A surface that mixes acidic side chains, histidines and proline-rich loops posed an awkward chemical problem: an antibody had to cover nonpolar rings while finding partners for the polar groups it shielded from water. This surface belonged to a cupin domain-containing protein from Halomonas, and the binder was an antibody Fv. All structures and binding changes described here were predicted by computation, and none was observed experimentally.

Target sequence: MKNKILGKINRLDELPVYSPPGHSGTTNRRLVLAEEAEDFEMVHGSIAPGGEAEEHCHPDSYQAIYVLSGLAQVRLNGTDDYCCQAGDTINIPKGVKHFVKSVGETNLEMIIVYSPPISRQGA

Starting Fv: VH: DVQLVESGGGLVQPGGSRKLSCAASGFDFDDYMMHWVRQAPEKGLEWVAYIGWSDATKYYADTVKGRFTISRDNPKNTLFLQMTSLRSEDTAMYYCARQRTIGGGLLWFIDVWGAGTTVTVSS VL: DIQLTQSPASLAVSLGQRVTISCRASESLLFLGLNYLQWYQQKPGQPPKLLIYAASNLASGVPARFSGSGSGTDFSLNIHPVEEDDIAMYFCQQSYGKPRTFGGGTKLEIK

A model of the two together, with the target as the first chain:
Amino acid sequence: MKNKILGKINRLDELPVYSPPGHSGTTNRRLVLAEEAEDFEMVHGSIAPGGEAEEHCHPDSYQAIYVLSGLAQVRLNGTDDYCCQAGDTINIPKGVKHFVKSVGETNLEMIIVYSPPISRQGA
Amino acid sequence: DVQLVESGGGLVQPGGSRKLSCAASGFDFDDYMMHWVRQAPEKGLEWVAYIGWSDATKYYADTVKGRFTISRDNPKNTLFLQMTSLRSEDTAMYYCARQRTIGGGLLWFIDVWGAGTTVTVSS
Amino acid sequence: DIQLTQSPASLAVSLGQRVTISCRASESLLFLGLNYLQWYQQKPGQPPKLLIYAASNLASGVPARFSGSGSGTDFSLNIHPVEEDDIAMYFCQQSYGKPRTFGGGTKLEIK
């Protein structure tokens, strides 16, 4: 049999929900698993109004965030503050301190990519 | 060699104000998130607040929100807790605490505590 | 808020015995194979001291007679053999959620 690796469709509402540590008001779903893609992982993130992620960094992974809807207060480089909205991309190189807070009246909805995946770096 | 030394405690009347200081030494202070934790006489530990690597990121327990302000002066290796509108239930030993982060940024915990400074709120 | 329930609240044991202190979390503390649960020792008149981080990792300088176990919502601190120097309060603490929370504490005494 040729082409043992098959494409598939994930339906967002069928994916498992989790809330990461250090977050408040956050609901995440994994869209692309580290085991599947190997070189990256992709997450759908939703943060309720007033919810936030603790300021942190990823020493060994690049993180990109695409805003689907809502408003984000974003801090980069330890000091630089931005307001981000639908269509904006937040590019976070390895080791860059960052902070994200949902500041609109509706949930902040995002697509988050890590390359390489962070899921193997904590163990 | 790592040390945290709190000061500024004492007797204060209800409704009064007090500013606690924590002098840090033996480590690179601005690389660490910092906490205040308190312990009422013969009681358990209650987390009060944390501050990120700079003054931009702060989080407070609901019991002190709006009355207490955490801050830091990184050039002087000093953490602060400004307390206002003090109540009898704020009577406690106040500990300065350092948060260590490991595992590529994925795991964090308080690793070093100061000796504490006592605040007594009494008429 | 994530609540931590410790048991027992106090106990007295003879020197050399085994002590097990339980900590139960109201929500799972497990993420990417890491448990966000710490154990602290507080001797009389002293500040807390880190014993165990991430449920089972012994902090530097802590005697090997201390150990931690458990995952998700159920965790234990084990002391074997108990020595006189172990008279203290013991607290579990979670760093998963906001706010951070502590268990109510367990007082260990020697008979």

Binder residues are marked HC (heavy chain) or LC (light chain), and numbering runs sequentially along each chain, without an antibody numbering scheme. Each swap was made on the running best, initially the starting Fv.

LC Tyr96Ser, in CDR-L3, came out behind the start in the prediction. The swap kept a hydroxyl but removed the aromatic ring. Neither design could be placed reliably on the target, so no lost contact could be blamed.

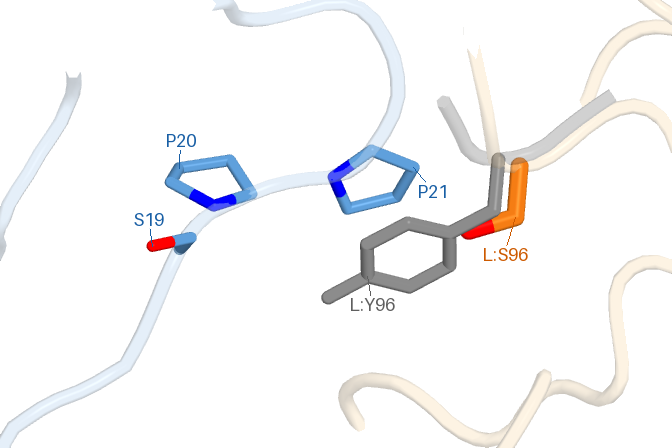
LC Tyr96Ser is shown with the old side chain in gray, the new one in orange, and target Ser19, Pro20 and Pro21 in blue. Throughout, dashed lines are the polar contacts of just the one model drawn; the discussion ignores those that don't recur across predictions.

LC Phe31Gly, in CDR-L1, was predicted to diminish binding. Glycine removed a large nonpolar side chain and allowed more backbone freedom, but the docking remained too uncertain to say which mattered.

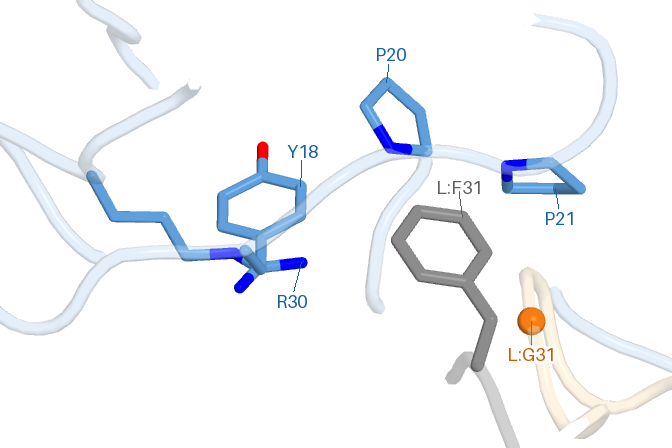
LC Phe31Gly is shown with target Tyr18, Pro20, Pro21 and Arg30.

With LC Tyr96Phe, predicted affinity was lower than at the start. This time the ring stayed and only the hydroxyl went. Again there was no trustworthy pose to explain the loss.

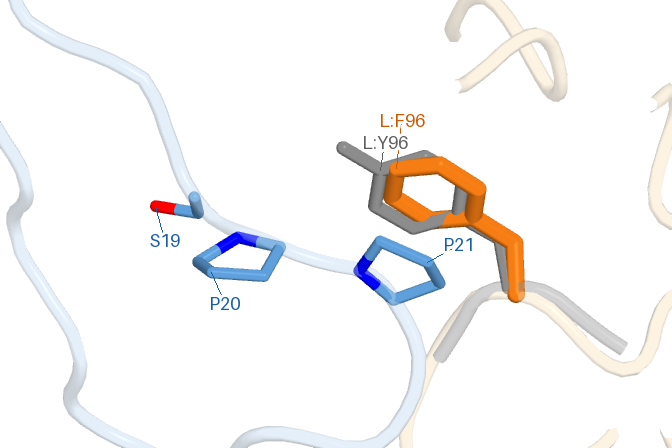
LC Tyr96Phe is shown with target Ser19, Pro20 and Pro21.

LC Phe31Ile was inferior by the score, leaving the start as the running best. Nonpolar bulk alone apparently could not replace the flat phenyl ring, although the binding geometry was still unresolved.

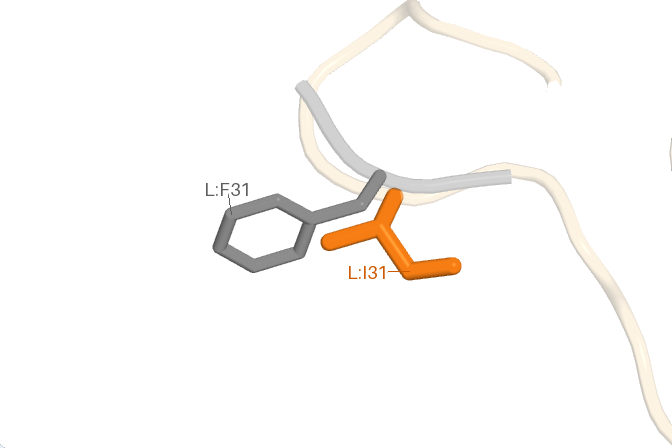
LC Phe31Ile is shown with the old binder laid onto the new pose and no target residue near enough to draw.

HC Gly104Asn, in CDR-H3, improved the modelled interface greatly and became the running best. The Fv now took a well-defined position on the target. HC Asn104 hydrogen-bonded through its backbone to target His58, made further hydrogen bonds to target Ser61 and the backbone of target Asp60, and rested against target His58, Asp60 and Gln121. A neutral amide can both donate and accept hydrogen bonds, which plausibly suited this polar loop, where glycine had offered no side chain.

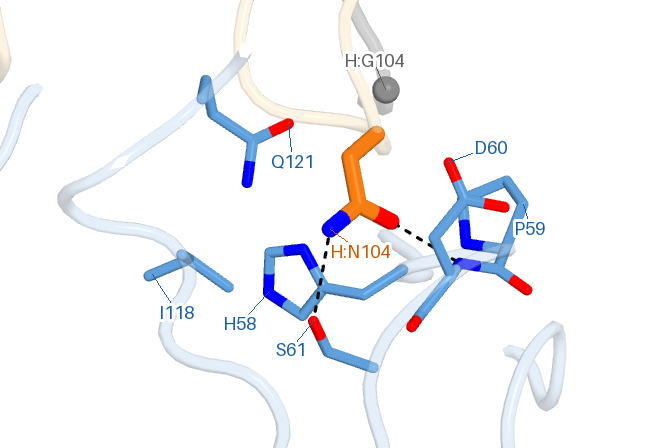
HC Gly104Asn is shown with target His58, Pro59, Asp60, Ser61, Ile118 and Gln121.

LC Tyr36Gly, in CDR-L1, left predicted affinity about level and was not kept. The tyrosine had lain against target Pro21, whereas glycine made no lasting contact. Gains elsewhere may have compensated: HC Ser54 and HC Asn104 hydrogen-bonded to the target backbone at Gly78 and Ile118, respectively, and LC Lys98 met target Gly22.

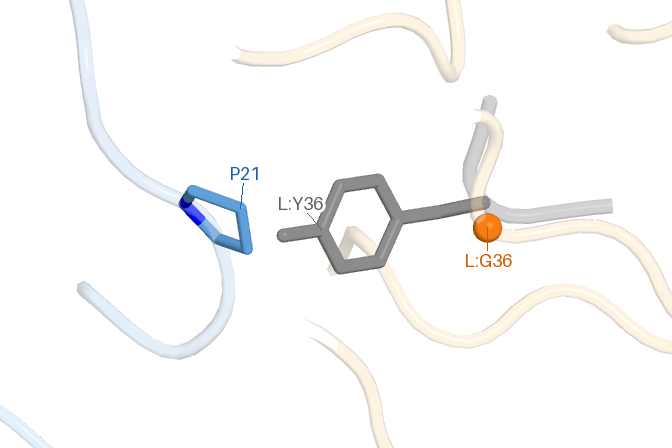
LC Tyr36Gly is shown with target Pro21.

The modelled interface deteriorated with HC Gly103Pro, in CDR-H3. Glycine had only grazed target Gln121, and proline found no consistent partner, while HC Thr57 lost its packing against target Glu55. Proline's rigid ring may have restricted a backbone shape that the loop needed.

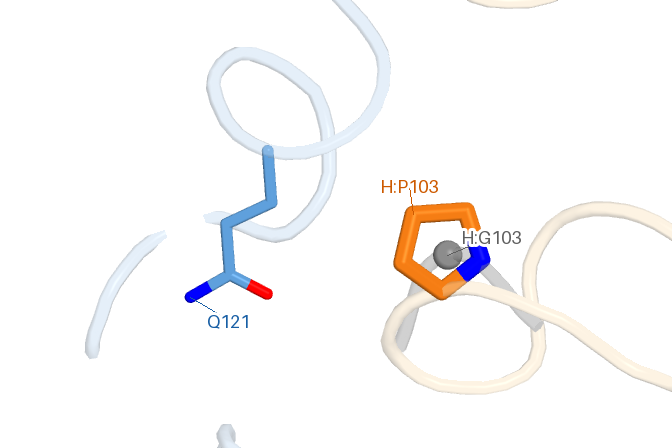
HC Gly103Pro is shown with target Gln121.

HC Asn104Ile roughly tied with the running best in the prediction, so asparagine stayed. Isoleucine gave up the hydrogen bonds to target Asp60 and Ser61 but kept the backbone bond to target His58. It leaned on target Ile118, Gln121 and Ala123, adding a backbone-to-backbone hydrogen bond with the last. Nearby, HC Leu106 shifted from target Ile118 to His56, and HC Trp108 left target Pro21. New contacts seemed to offset the lost ones, suggesting that the amide was not the only workable choice.

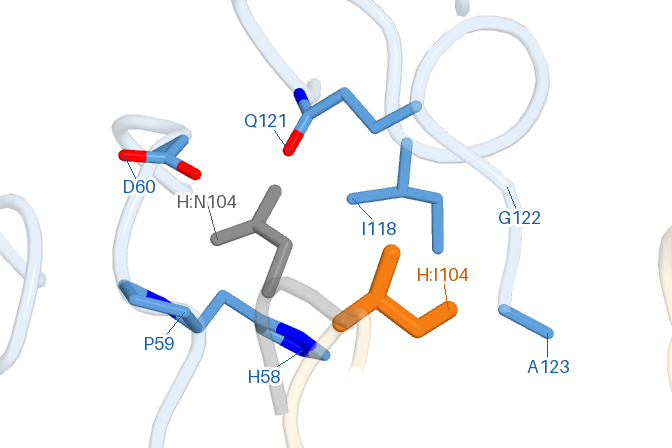
HC Asn104Ile is shown with target residues including His58, Asp60, Ile118, Gln121 and Ala123.

HC Asn104Asp lowered predicted affinity. Aspartate, nearly identical to asparagine in shape, preserved its hydrogen bonds and packing but put a negative charge close to target Asp60. Repulsion was the likely cost, and a new salt bridge between LC Lys98 and target Glu54 did not rescue the design.

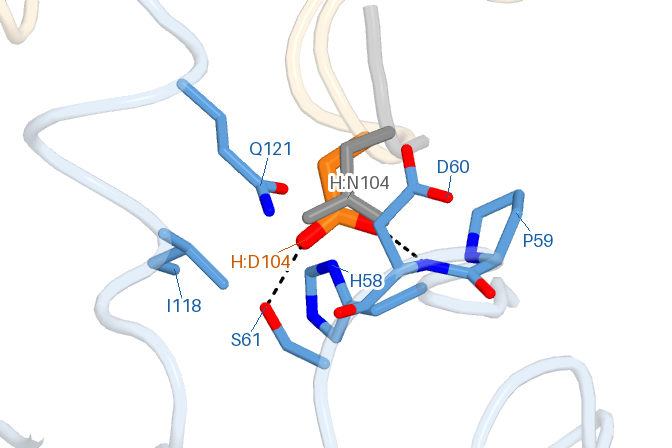
HC Asn104Asp is shown with target residues including His58, Asp60 and Ser61.

HC Ala56Ser, in CDR-H2, made no appreciable difference to the score and was set aside. Both residues sat against target Arg75, but only alanine also hydrogen-bonded to it through the backbone. The added hydroxyl found no hydrogen-bond partner on the target.

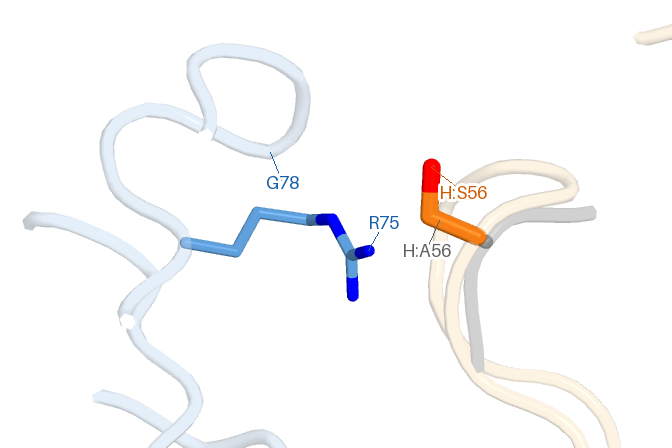
HC Ala56Ser is shown with target Arg75 and Gly78.

The design with HC Asn104Arg came out behind in the prediction. Arginine formed a salt bridge with target Asp60 but lost asparagine's packing and hydrogen bonds, including the backbone bond to target His58. Although LC Lys98 gained contact with target Gly22 and His23, HC Met33 came away from target Glu55, and HC Thr57 lost its hydrogen bond to target Arg75. A complementary charge apparently could not pay for the long side chain's poorer fit.

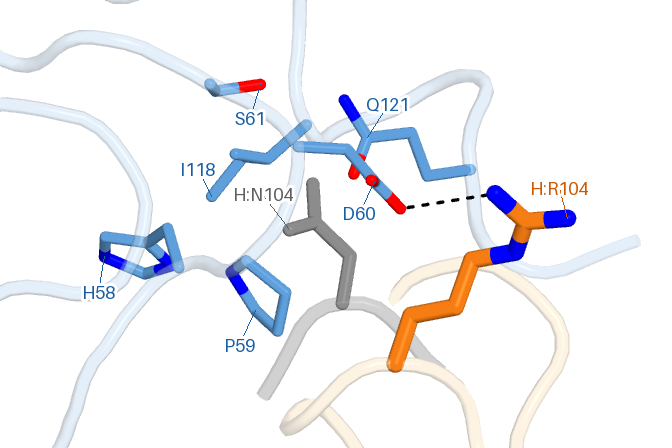
HC Asn104Arg is shown with target residues including His58, Asp60 and Ser61.

LC Lys98Ile, in CDR-L3, was predicted to boost binding and joined HC Gly104Asn in the running best. Isoleucine surrendered lysine's salt bridge with target Glu52 while staying against target Glu54. Elsewhere, HC Trp53 gained packing with target Cys57, and HC Ser54 hydrogen-bonded to the backbone of target Gly78. Exposed salt bridges often contribute little, and the shorter side chain may have let CDR-H2 settle more closely. The HC Ser54 bond alone was an unlikely explanation, having also appeared in designs that merely tied.

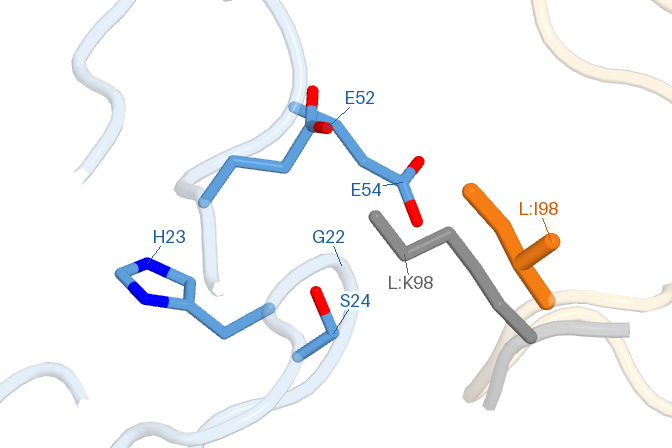
LC Lys98Ile is shown with target Gly22, His23, Ser24, Glu52 and Glu54.

Predicted affinity was essentially unchanged by HC Asp55Asn, in CDR-H2, and the swap was not carried forward. Neither residue engaged the target steadily, which probably explained why removing the charge mattered little. HC Asn104 lost its packing against target Gln121 without evident cost.

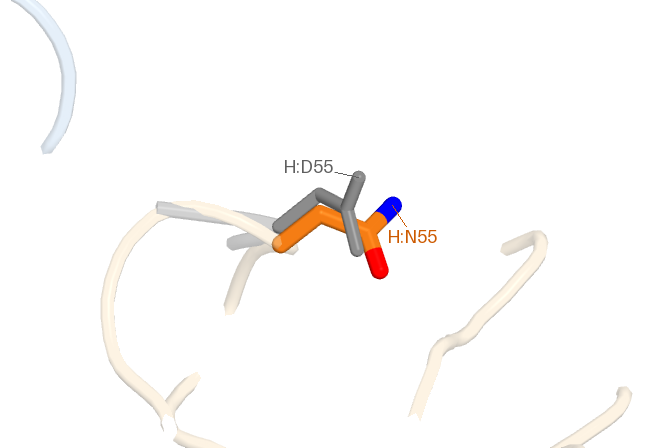
HC Asp55Asn is shown with no target residue near enough to draw.

HC Asn104Gly, a return to the starting residue, was far inferior by the score. The hydrogen bonds to target His58, Asp60 and Ser61 vanished, leaving only glancing contact with target Pro59, Asp60 and Gln121. HC Trp53 also parted from target Cys57. This supported the inference that a well-fitted side chain here anchored the wider interface, and asparagine was retained.

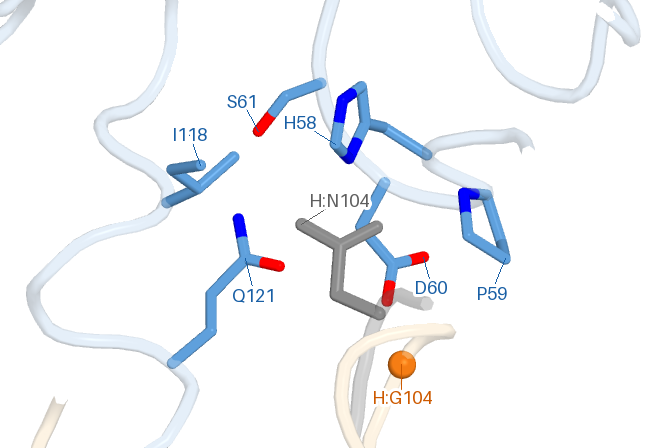
HC Asn104Gly is shown with target residues including His58, Pro59, Asp60, Ser61 and Gln121.

With LC Gly97Lys, in CDR-L3, predicted affinity was higher, and the design became the running best. Glycine had made no persistent contact, and lysine only brushed target His23 and Glu54, while the backbone of HC Ala56 gained a hydrogen bond to target Arg75. Attraction to the acidic patch may have helped, but the lysine formed no salt bridge, and the contacts did not fully explain the gain.

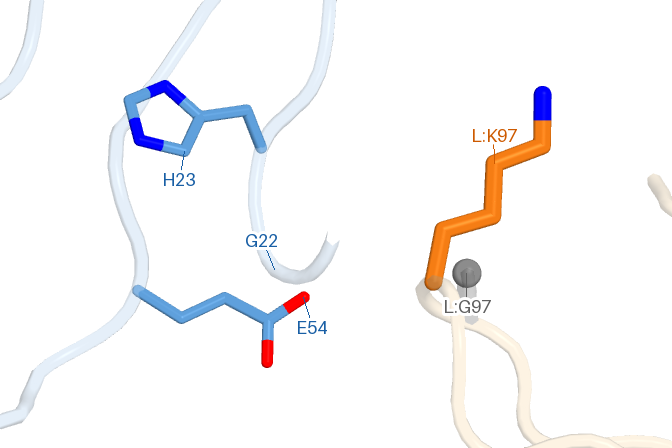
LC Gly97Lys is shown with target Gly22, His23 and Glu54.

The best design overall was HC Gly104Asn + LC Gly97Lys + LC Lys98Ile, which came out far ahead of the start in the prediction and had a confidently modelled interface.

Final Fv: VH: DVQLVESGGGLVQPGGSRKLSCAASGFDFDDYMMHWVRQAPEKGLEWVAYIGWSDATKYYADTVKGRFTISRDNPKNTLFLQMTSLRSEDTAMYYCARQRTIGNGLLWFIDVWGAGTTVTVSS VL: DIQLTQSPASLAVSLGQRVTISCRASESLLFLGLNYLQWYQQKPGQPPKLLIYAASNLASGVPARFSGSGSGTDFSLNIHPVEEDDIAMYFCQQSYKIPRTFGGGTKLEIK

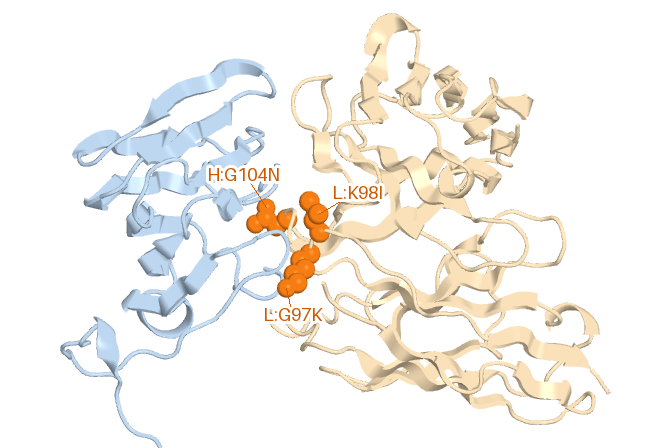
The final complex is shown with the target in pale blue, the binder in pale orange, and side chains that differ from the start as orange spheres.

Above all, the predictions favored an uncharged side chain at HC 104, with the backbone bonded to target His58. Asparagine served, and isoleucine did about as well. Beside target Glu54, they preferred isoleucine to lysine at LC 98 and lysine to glycine at LC 97, while LC Arg100 supplied a salt bridge and HC Tyr50 a hydrogen bond. HC Met33, Trp53, Thr57 and Tyr59 surrounded target Glu55, though none was varied.

At the target's Pro20 and Pro21, the predictions favored aromatic rings. LC Phe31 and LC Tyr96 covered both prolines in the final model, and the tyrosine also hydrogen-bonded to the backbone of target Ser19, a possible reason why even phenylalanine fell short there. The choices to avoid, by these predictions, were trimming either aromatic residue, placing proline at HC 103, and putting glycine, aspartate or arginine at HC 104.